# Fitting a minibinder to a helical phage protein

The surface this binder covers is a long stretch of helices on a phage protein from Buttiauxella, where nonpolar side chains are interspersed with amides and charges. The binder, 84 residues long, meets it with its first and third helices.

Target sequence: MNDQQIQQMQQVIVTLENDNAILVRMLSDANNNKQVLKSYCEQYAAKIQEMEKQIQALQPVQPEAVPA

Starting binder sequence: SSPAEALQAHAARMKASLQELVRREIARVERRLDDAEDDGDGDSPAARRDRRKLRRLRRLARKARRAEAPSEIMALYIEYVDIL

This is the structural model for those sequences.
Amino acid sequence: MNDQQIQQMQQVIVTLENDNAILVRMLSDANNNKQVLKSYCEQYAAKIQEMEKQIQALQPVQPEAVPA
Amino acid sequence: SSPAEALQAHAARMKASLQELVRREIARVERRLDDAEDDGDGDSPAARRDRRKLRRLRRLARKARRAEAPSEIMALYIEYVDIL
Repeated sequence: MNDQQIQQMQQVIVTLENDNAILVRMLSDANNNKQVLKSYCEQYAAKIQEMEKQIQALQPVQPEAVPA
Repeated sequence: SSPAEALQAHAARMKASLQELVRREIARVERRLDDAEDDGDGDSPAARRDRRKLRRLRRLARKARRAEAPSEIMALYIEYVDIL
């Protein structure tokens, strides 16, 4: 059901808020290893991109549809 | 609200957090440069590195003001790490 998928996506977005808060705290700490920080950023960016893809998959392509 | 609206709202918070990180780091670097000048070290290698860092941070702050898409904002986070 699309409602369950939407709820799951919204829950993932909430976890992204937590991930961002952790990342911001790590970036505020002057002693963190730059390679570790970059790895965290890349992992977080991948989660964002995956969520963008899932959102796009829910949106119908509406206009001049060409029948298959 | 919809997942698209939720992600865009999250993106706005990501942007605000990045802007605050950059603002604080700019202030930190400016304080280091002021201290170096007061100590007679204003032309040291460390001070020169800090001035380059400050220019990069200020440019990043300008990019951050314009960024709206989640992917744009994440690219700026990665750029921020490269500057640190």

All structures and binding outcomes here are computed predictions rather than measurements. Each step edits the best design so far and is compared with it. Edits are always to the binder, and target residues are marked as such.

## Along both contact helices

Step 1 is Pro3Glu/Ala4Glu/Leu21Phe/Tyr77Lys. Pro3 rests against target Ile6, Met9 and Ile55, and Ala4 grazes target Ile55 and Gln59. Leu21 covers target Val24, Leu27 and Ser28, while Tyr77 hydrogen-bonds to target Asn20 and leans on Leu23 and Leu27. Do these edits reduce predicted binding?

Result: Yes, greatly, and they are dropped. The binder can no longer be placed reliably, so there are no new contacts to read. Putting charges where Pro3 and Tyr77 met nonpolar surface may be costly, but no edit is isolated.

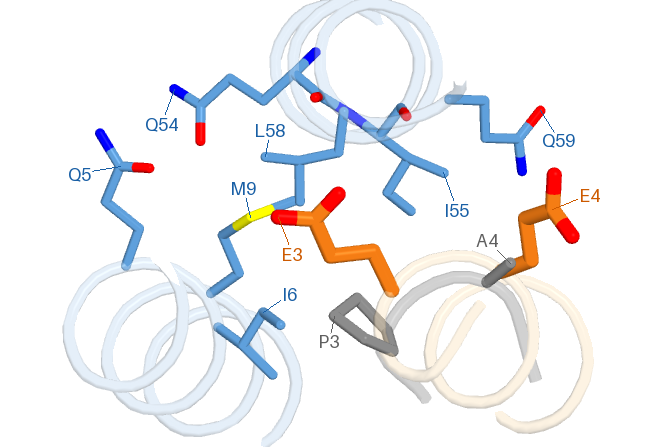
Pro3Glu/Ala4Glu laid onto the earlier pose near target Ile6, Met9 and Ile55, with old side chains gray, new ones orange and target residues blue. Each close-up shows one of several predicted models, with close polar atoms joined by dashes; the text counts only contacts that most of the models share.

Step 2 is Ala4Ser/Arg28Asn/Met74Gln/Val81Ser. Ala4 and Arg28 only brush the target. Met74 spans target Cys41, Tyr44, Ala45 and Ile48, and Val81 meets target Lys34, Leu37 and Lys38. Is predicted binding impaired?

Result: Yes, impaired, so the starting design stays. Gln74 retains only target Ala45, Ser81 makes glancing contact, Ser4 changes little and Asn28 has no lasting partner. Polar groups probably suit the largely nonpolar surroundings of positions 74 and 81 poorly.

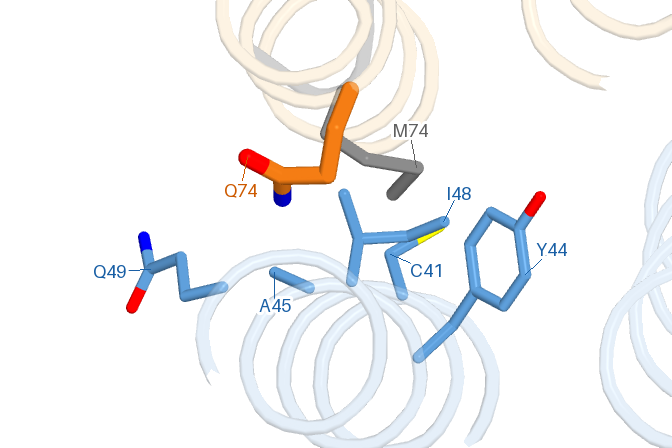
Met74Gln beside target Cys41, Tyr44, Ala45 and Ile48.

Step 3 is Ala6Leu/Asp39Ser/Ala64Val/Ala69Gly. Of these residues only Ala6 touches the target, at Ile13. Do the edits make this a weaker binder?

Result: No, a stronger one in the prediction, and all four are carried forward. Leu6 reaches target Gln10 as well as Ile13, although binder Met14 loses touch with target Tyr44. The longer nonpolar side chain is a plausible cause, but the other edits, which remain off the interface, could contribute.

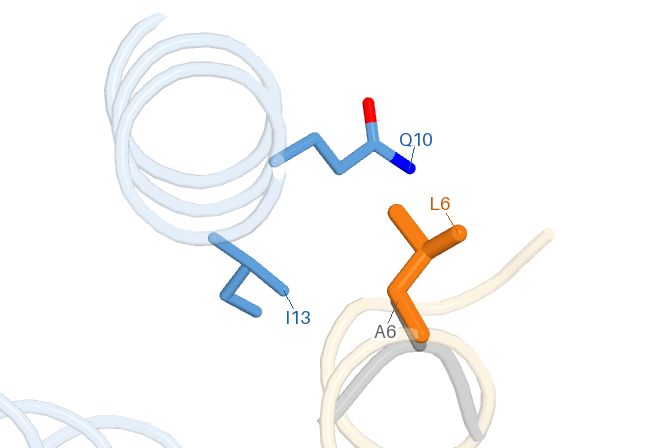
Ala6Leu with target Gln10 and Ile13.

## The middle of the interface

Step 4 is Tyr77Leu, replacing the ring that lies against target Leu23 and Leu27 and hydrogen-bonds to Asn20. Does it disrupt the modelled association?

Result: Yes, association suffers, and Tyr77 stays. Leu77 gives up those partners for target Cys41. Being nonpolar is apparently not enough: the site seems to favor tyrosine's reach and its hydroxyl.

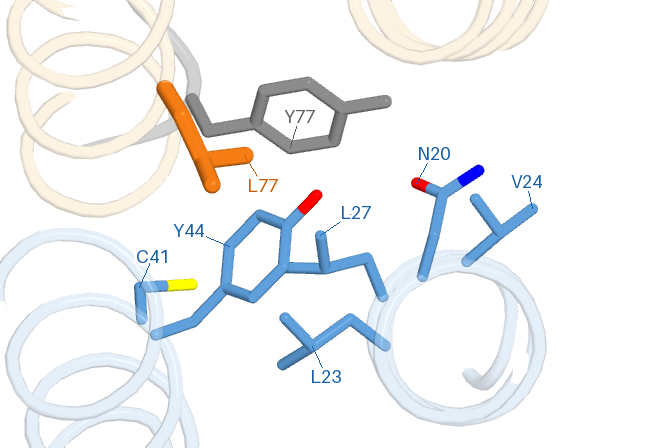
Tyr77Leu among target Asn20, Leu23, Leu27 and Cys41.

Step 5 is Leu6Phe/Tyr77Trp. Leu6 touches target Gln10 and Ile13, and Tyr77 again starts against target Asn20, Leu23 and Leu27. Is binding expected to be tighter or looser?

Result: Much looser, and neither edit is kept. Phe6 has the same partners as leucine. Trp77 covers target Leu23, Val24 and Leu27 without the hydrogen bond, and binder Leu21 loses target Val24. The larger rings may crowd their neighbors, though their effects cannot be separated.

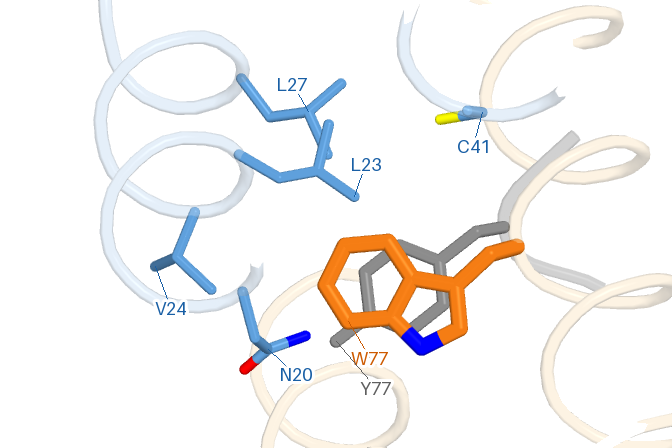
Tyr77Trp near target Asn20, Leu23, Val24 and Leu27.

Step 6 is Leu7Ile/Tyr77Gln. Leu7 nestles against target Met51, Glu52 and Ile55, while Tyr77 links target Asn20 with Leu23 and Leu27. Does this pair reduce predicted binding?

Result: Yes, it does, and the pair is set aside. Ile7 shifts to target Ile13 and Ile55. Gln77 touches target Leu27 and Cys41 but makes no bond to Asn20, and binder His10 loses its hydrogen bond to target Glu17. An amide seems a poor substitute for the tyrosine ring, though isoleucine's different branching may also matter.

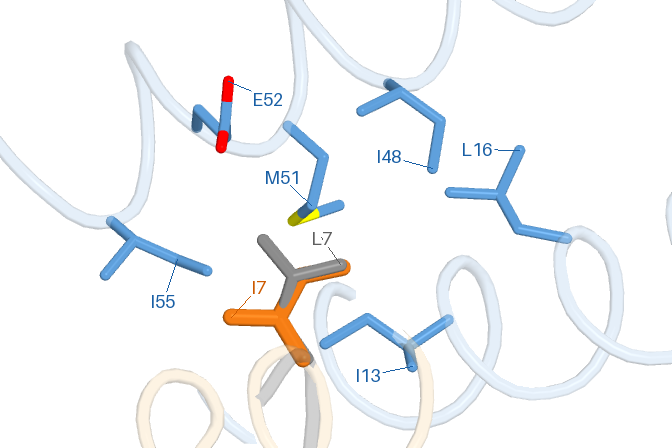
Leu7Ile among target Ile13, Met51, Glu52 and Ile55.

Step 7 is Met74Phe. The flexible methionine stretches across target Cys41, Tyr44, Ala45 and Ile48. Is modelled binding impaired by a ring here?

Result: Yes, it is, and the edit is dropped. Phe74 holds only target Tyr44 and Ala45, while binder His10 and Met14 both lose contacts. A rigid, bulky side chain may prop the helices apart.

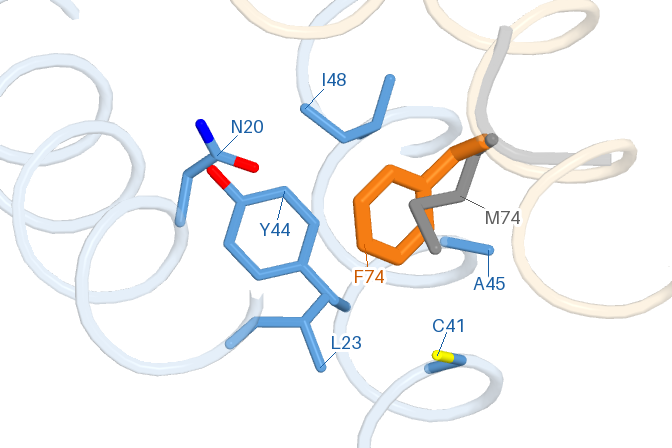
Met74Phe facing target Cys41, Tyr44, Ala45 and Ile48.

Step 8 is Leu21Ile, at the residue covering target Val24, Leu27 and Ser28. Does it make this a weaker binder?

Result: No, predicted binding is about the same, and the best design so far keeps Leu21. Ile21 loses target Ser28 but retains Val24 and Leu27, which suggests that the nonpolar contacts are the ones that count.

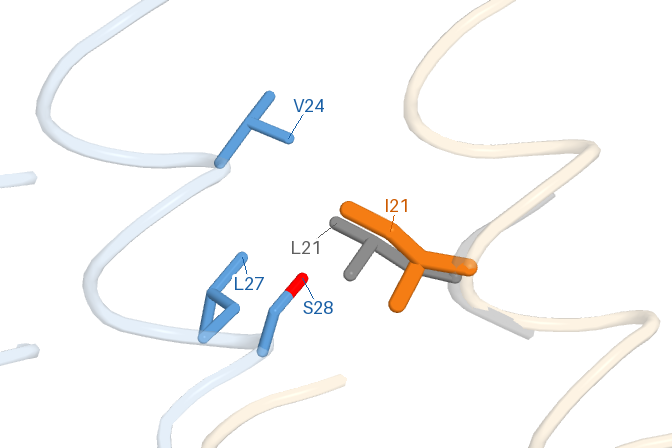
Leu21Ile against target Val24, Leu27 and Ser28.

## Around target Ile55, Glu52 and Ala45

Step 9 is Ala4Glu/Arg13Gln. Ala4 just reaches target Ile55, and Arg13 forms a salt bridge with target Glu17. Do the edits disrupt association?

Result: No, association is predicted to improve, and both are carried forward. Glu4 settles against target Ile55, presumably through the carbon part of its side chain. Gln13 has no lasting contact, and binder His10 loses its hydrogen bond to target Glu17. Those polar links are evidently dispensable here, but the contacts do not fully explain the gain. Ala4Glu also appeared in step 1, so that loss probably arose from its companions.

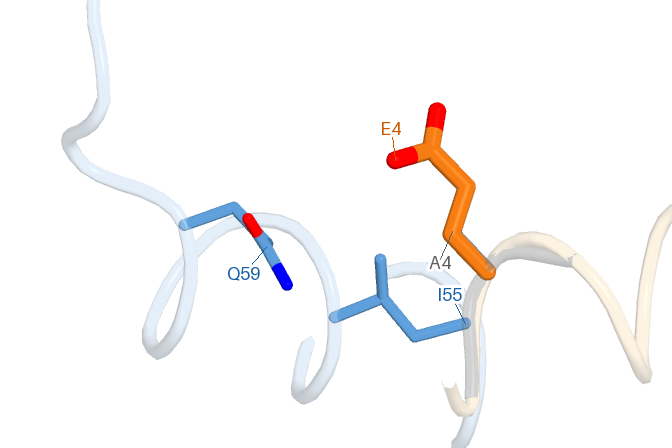
Ala4Glu beside target Ile55 and Gln59.

Step 10 is Leu6Ala/Ser71Arg. Leu6 lies against target Gln10 and Ile13, and Ser71 hydrogen-bonds to target Glu52. Tighter or looser binding in the prediction?

Result: Far looser, so both are discarded. Arg71 forms a salt bridge with target Glu52 and touches Gln49, while Ala6 and binder Pro3 both lose target Gln10. An exposed salt bridge competes with water and may not repay the lost packing, though arginine's bulk could itself be a burden.

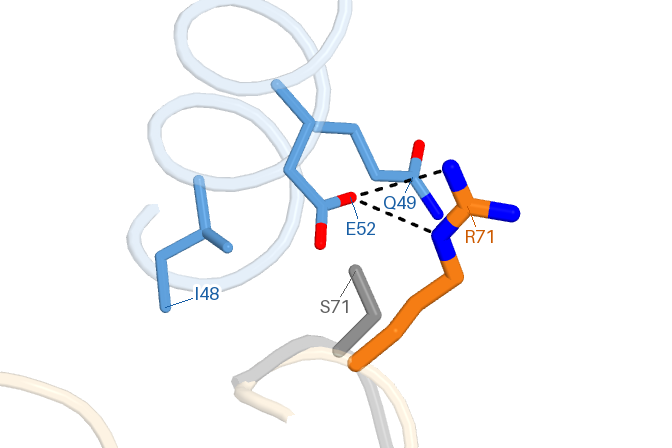
Ser71Arg near target Ile48, Gln49 and Glu52.

Step 11 is Met74Ala, shortening the side chain that contacts target Cys41, Tyr44, Ala45 and Ile48. Does it reduce predicted binding?

Result: No, it increases it, and Ala74 joins the best design so far. Alanine touches only target Ala45, but binder His10 now reaches target Asn20, and binder Ile78 reaches target Glu42. A small nonpolar residue probably lets the helices seat more closely. That reading also fits the loss with phenylalanine and with the step containing glutamine.

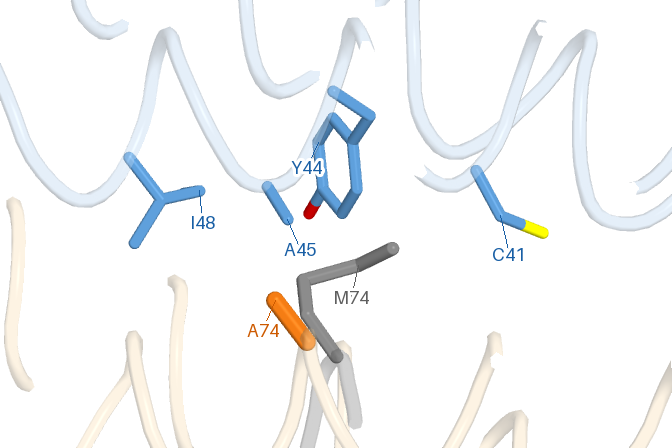
Met74Ala opposite target Cys41, Tyr44, Ala45 and Ile48.

Step 12 is Leu6Ala/Lys63Arg/Gly69Ala/Ala74Leu. Leu6 meets target Gln10 and Ile13, Ala74 meets target Ala45, and the other two lie off the interface. Is binding expected to be impaired?

Result: Yes, severely, and nothing is kept. Leu74 adds target Cys41 and Tyr44, yet binder His10, Met14 and Pro70 lose target Asn20, Ile48 and Glu52, respectively. Ala6 holds only target Ile13, while Arg63 and Ala69 stay clear. Renewed bulk at 74 and lost reach at 6 may both contribute.

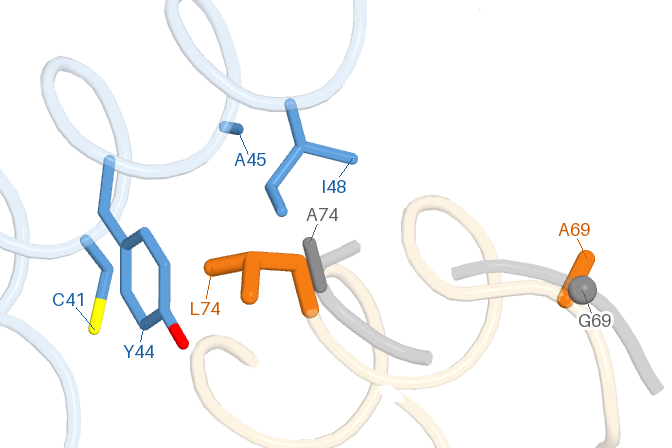
Ala74Leu/Gly69Ala with target Cys41, Tyr44, Ala45 and Ile48.

Step 13 is Pro70Trp. The proline sits at the start of the binder's third helix, against target Ile48 and Glu52. Does the edit make this a weaker binder?

Result: Yes, weaker as modelled, so Pro70 remains. Trp70 spreads to target Ala45 and Gln49 and hydrogen-bonds to Glu52. However, binder Ser71 loses its own bond to that glutamate, and binder Ser1 loses its backbone bond to target Gln10. The large ring seems to gain local contact by shifting the wider fit.

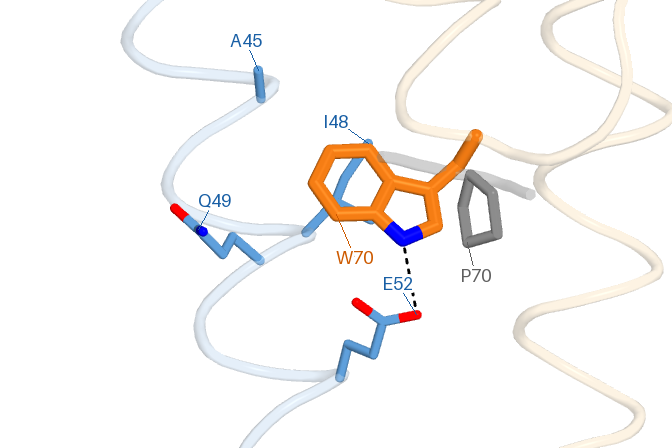
Pro70Trp across target Ala45, Ile48, Gln49 and Glu52.

## The ends of the interface and the patch by target Tyr44

Step 14 is Pro3Ala/Leu21Thr. Pro3 fits against target Ile6, Met9 and Ile55, and Leu21 against target Val24, Leu27 and Ser28. Is the modelled association disrupted?

Result: Yes, it is, and both edits are dropped. Ala3 loses target Ile6, Thr21 only skims target Val24 and Leu27, and binder Ser1 loses its bond to target Gln10. Both replacements offer less nonpolar surface, which likely explains the decline.

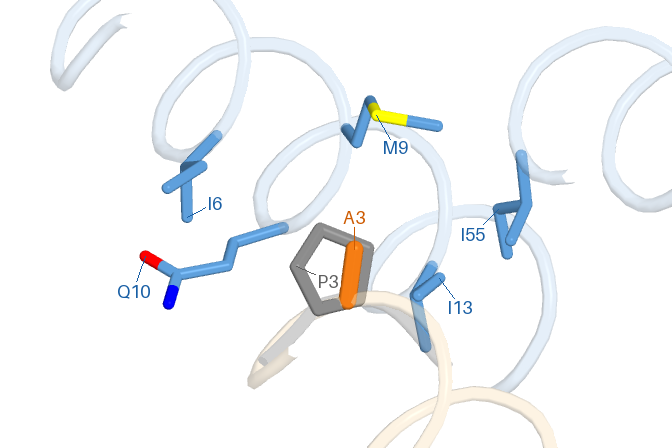
Pro3Ala near target Ile6, Met9, Gln10 and Ile55.

Step 15 is Glu4Asp/Leu6Ser/Ser71Val/Asp82Glu. Glu4 touches target Ile55, Leu6 touches target Gln10 and Ile13, and Ser71 hydrogen-bonds to target Glu52. Asp82 has a backbone hydrogen bond to target Lys34 and a salt bridge with Lys38. Is predicted binding tighter or looser?

Result: Looser by a wide margin, and the set is discarded. No dependable binding arrangement emerges, so any explanation is tentative. Serine removes nonpolar bulk at 6, and valine lacks the hydroxyl used at 71.

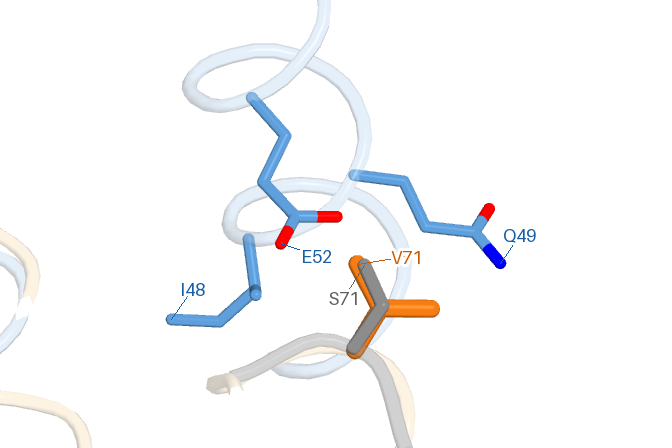
Ser71Val laid onto the earlier pose beside target Ile48, Gln49 and Glu52.

Step 16 is Glu4Tyr/His10Ile/Met14Phe/Ile78Glu. Glu4 rests on target Ile55. His10 contacts target Leu16, Glu17 and Asn20 and hydrogen-bonds to Tyr44. Met14 meets target Tyr44 and Ile48, and Ile78 meets target Cys41 and Glu42. Do these edits reduce predicted binding?

Result: Yes, sharply, and none is retained. Tyr4 keeps target Ile55, and Phe14 adds target Leu16 and Asn20. Ile10, touching target Ile13 and Glu17, cannot make the hydrogen bond, and Glu78 brings a negative charge close to target Glu42. The missing bond and the repulsion are both plausible causes.

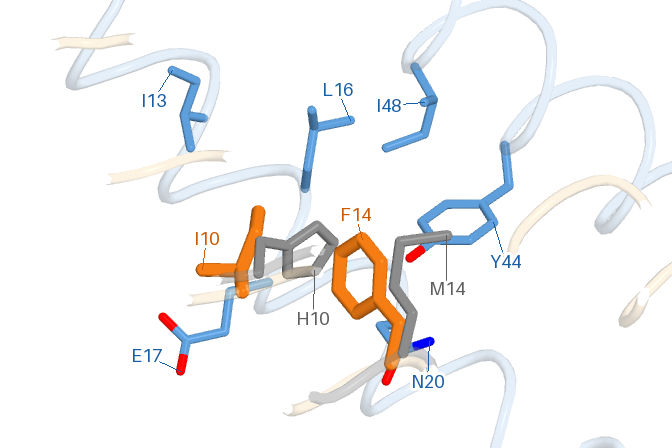
Met14Phe/His10Ile among target Ile13, Leu16, Glu17, Asn20, Tyr44 and Ile48.

Step 17 is Glu4Asp/Ile78Phe. Glu4 lies against target Ile55, and Ile78 against target Cys41 and Glu42. Is modelled binding impaired?

Result: Yes, and the best design so far is unchanged. Asp4 still touches target Ile55, while Phe78 keeps isoleucine's partners and adds target Lys38. These contacts do not explain the loss.

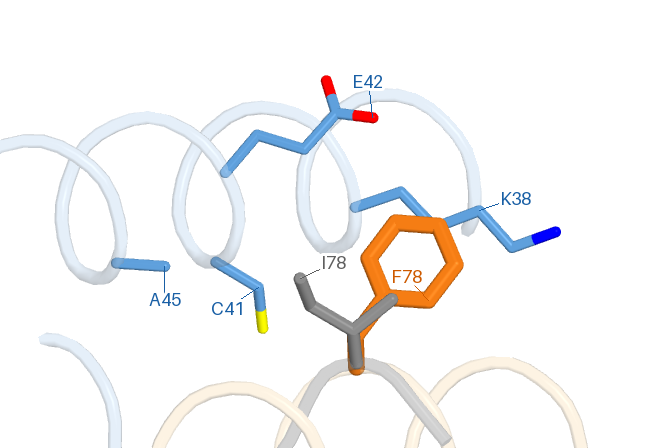
Ile78Phe beside target Lys38, Cys41 and Glu42.

Step 18 is Leu6Ala/His10Asn. Leu6 covers target Gln10 and Ile13, and His10 lies among target Leu16, Glu17 and Asn20, bonded to Tyr44. Does the pair make this a weaker binder?

Result: Yes, it is predicted to be weaker, and the pair is dropped. Ala6 retains only target Ile13, and Asn10 only target Glu17. Asparagine can form hydrogen bonds, but it may lack the reach and ring surface this site uses. The shortening at 6 may share the blame.

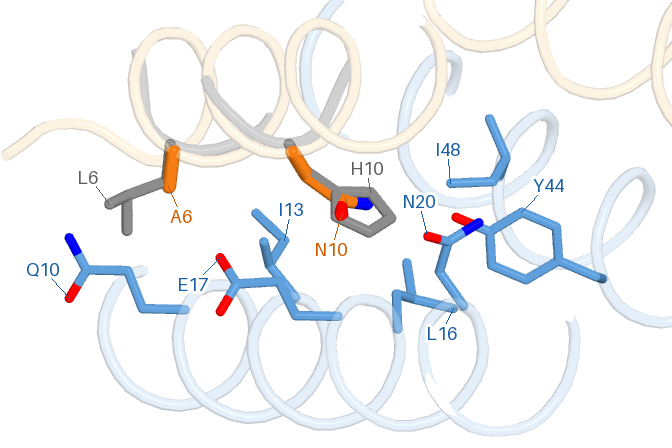
His10Asn/Leu6Ala with target Gln10, Ile13, Leu16, Glu17, Asn20 and Tyr44.

## What the target asks of a binder

The best design overall comes from step 11 and carries Ala4Glu/Ala6Leu/Arg13Gln/Asp39Ser/Ala64Val/Ala69Gly/Met74Ala. It is predicted to bind far better than the start, with a confidently modelled interface.

Final binder sequence: SSPEELLQAHAAQMKASLQELVRREIARVERRLDDAEDSGDGDSPAARRDRRKLRRLRRLARKVRRAEGPSEIAALYIEYVDIL

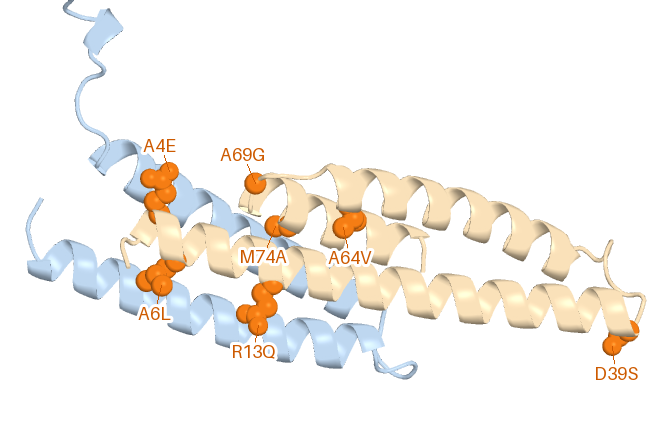
The final complex, with the target pale blue, the binder pale orange and side chains that differ from the start as orange spheres.

On the binder's first helix, the predictions favor moderate nonpolar side chains: Pro3 against target Ile6, Met9 and Ile55, Leu6 against target Gln10 and Ile13, Leu7 against target Met51 and Ile55, and leucine or isoleucine at 21 over target Val24 and Leu27. Glu4 adds contact with target Ile55, while His10 and Met14 engage target Tyr44, the histidine through a hydrogen bond. Apart from position 21, these preferences rest on combined edits.

On the third helix, single edits give firmer evidence. The predictions favor compact Pro70, small nonpolar Ala74 opposite target Ala45, and Tyr77, which offers a ring to target Leu27 and a hydroxyl to Asn20. Ser71 bonds to target Glu52, Ile78 covers target Cys41, Tyr80 and Val81 meet target Leu27 and Leu37, and Asp82 pairs with target Lys38.

The predictions disfavor bulk at binder positions 70 and 74 and replacing Tyr77. Less directly, they argue against shrinking Leu6, putting polar groups on the nonpolar patches and placing an acid beside target Glu42. They favor side chains that let both helices settle together, even when a larger one would touch more of the target.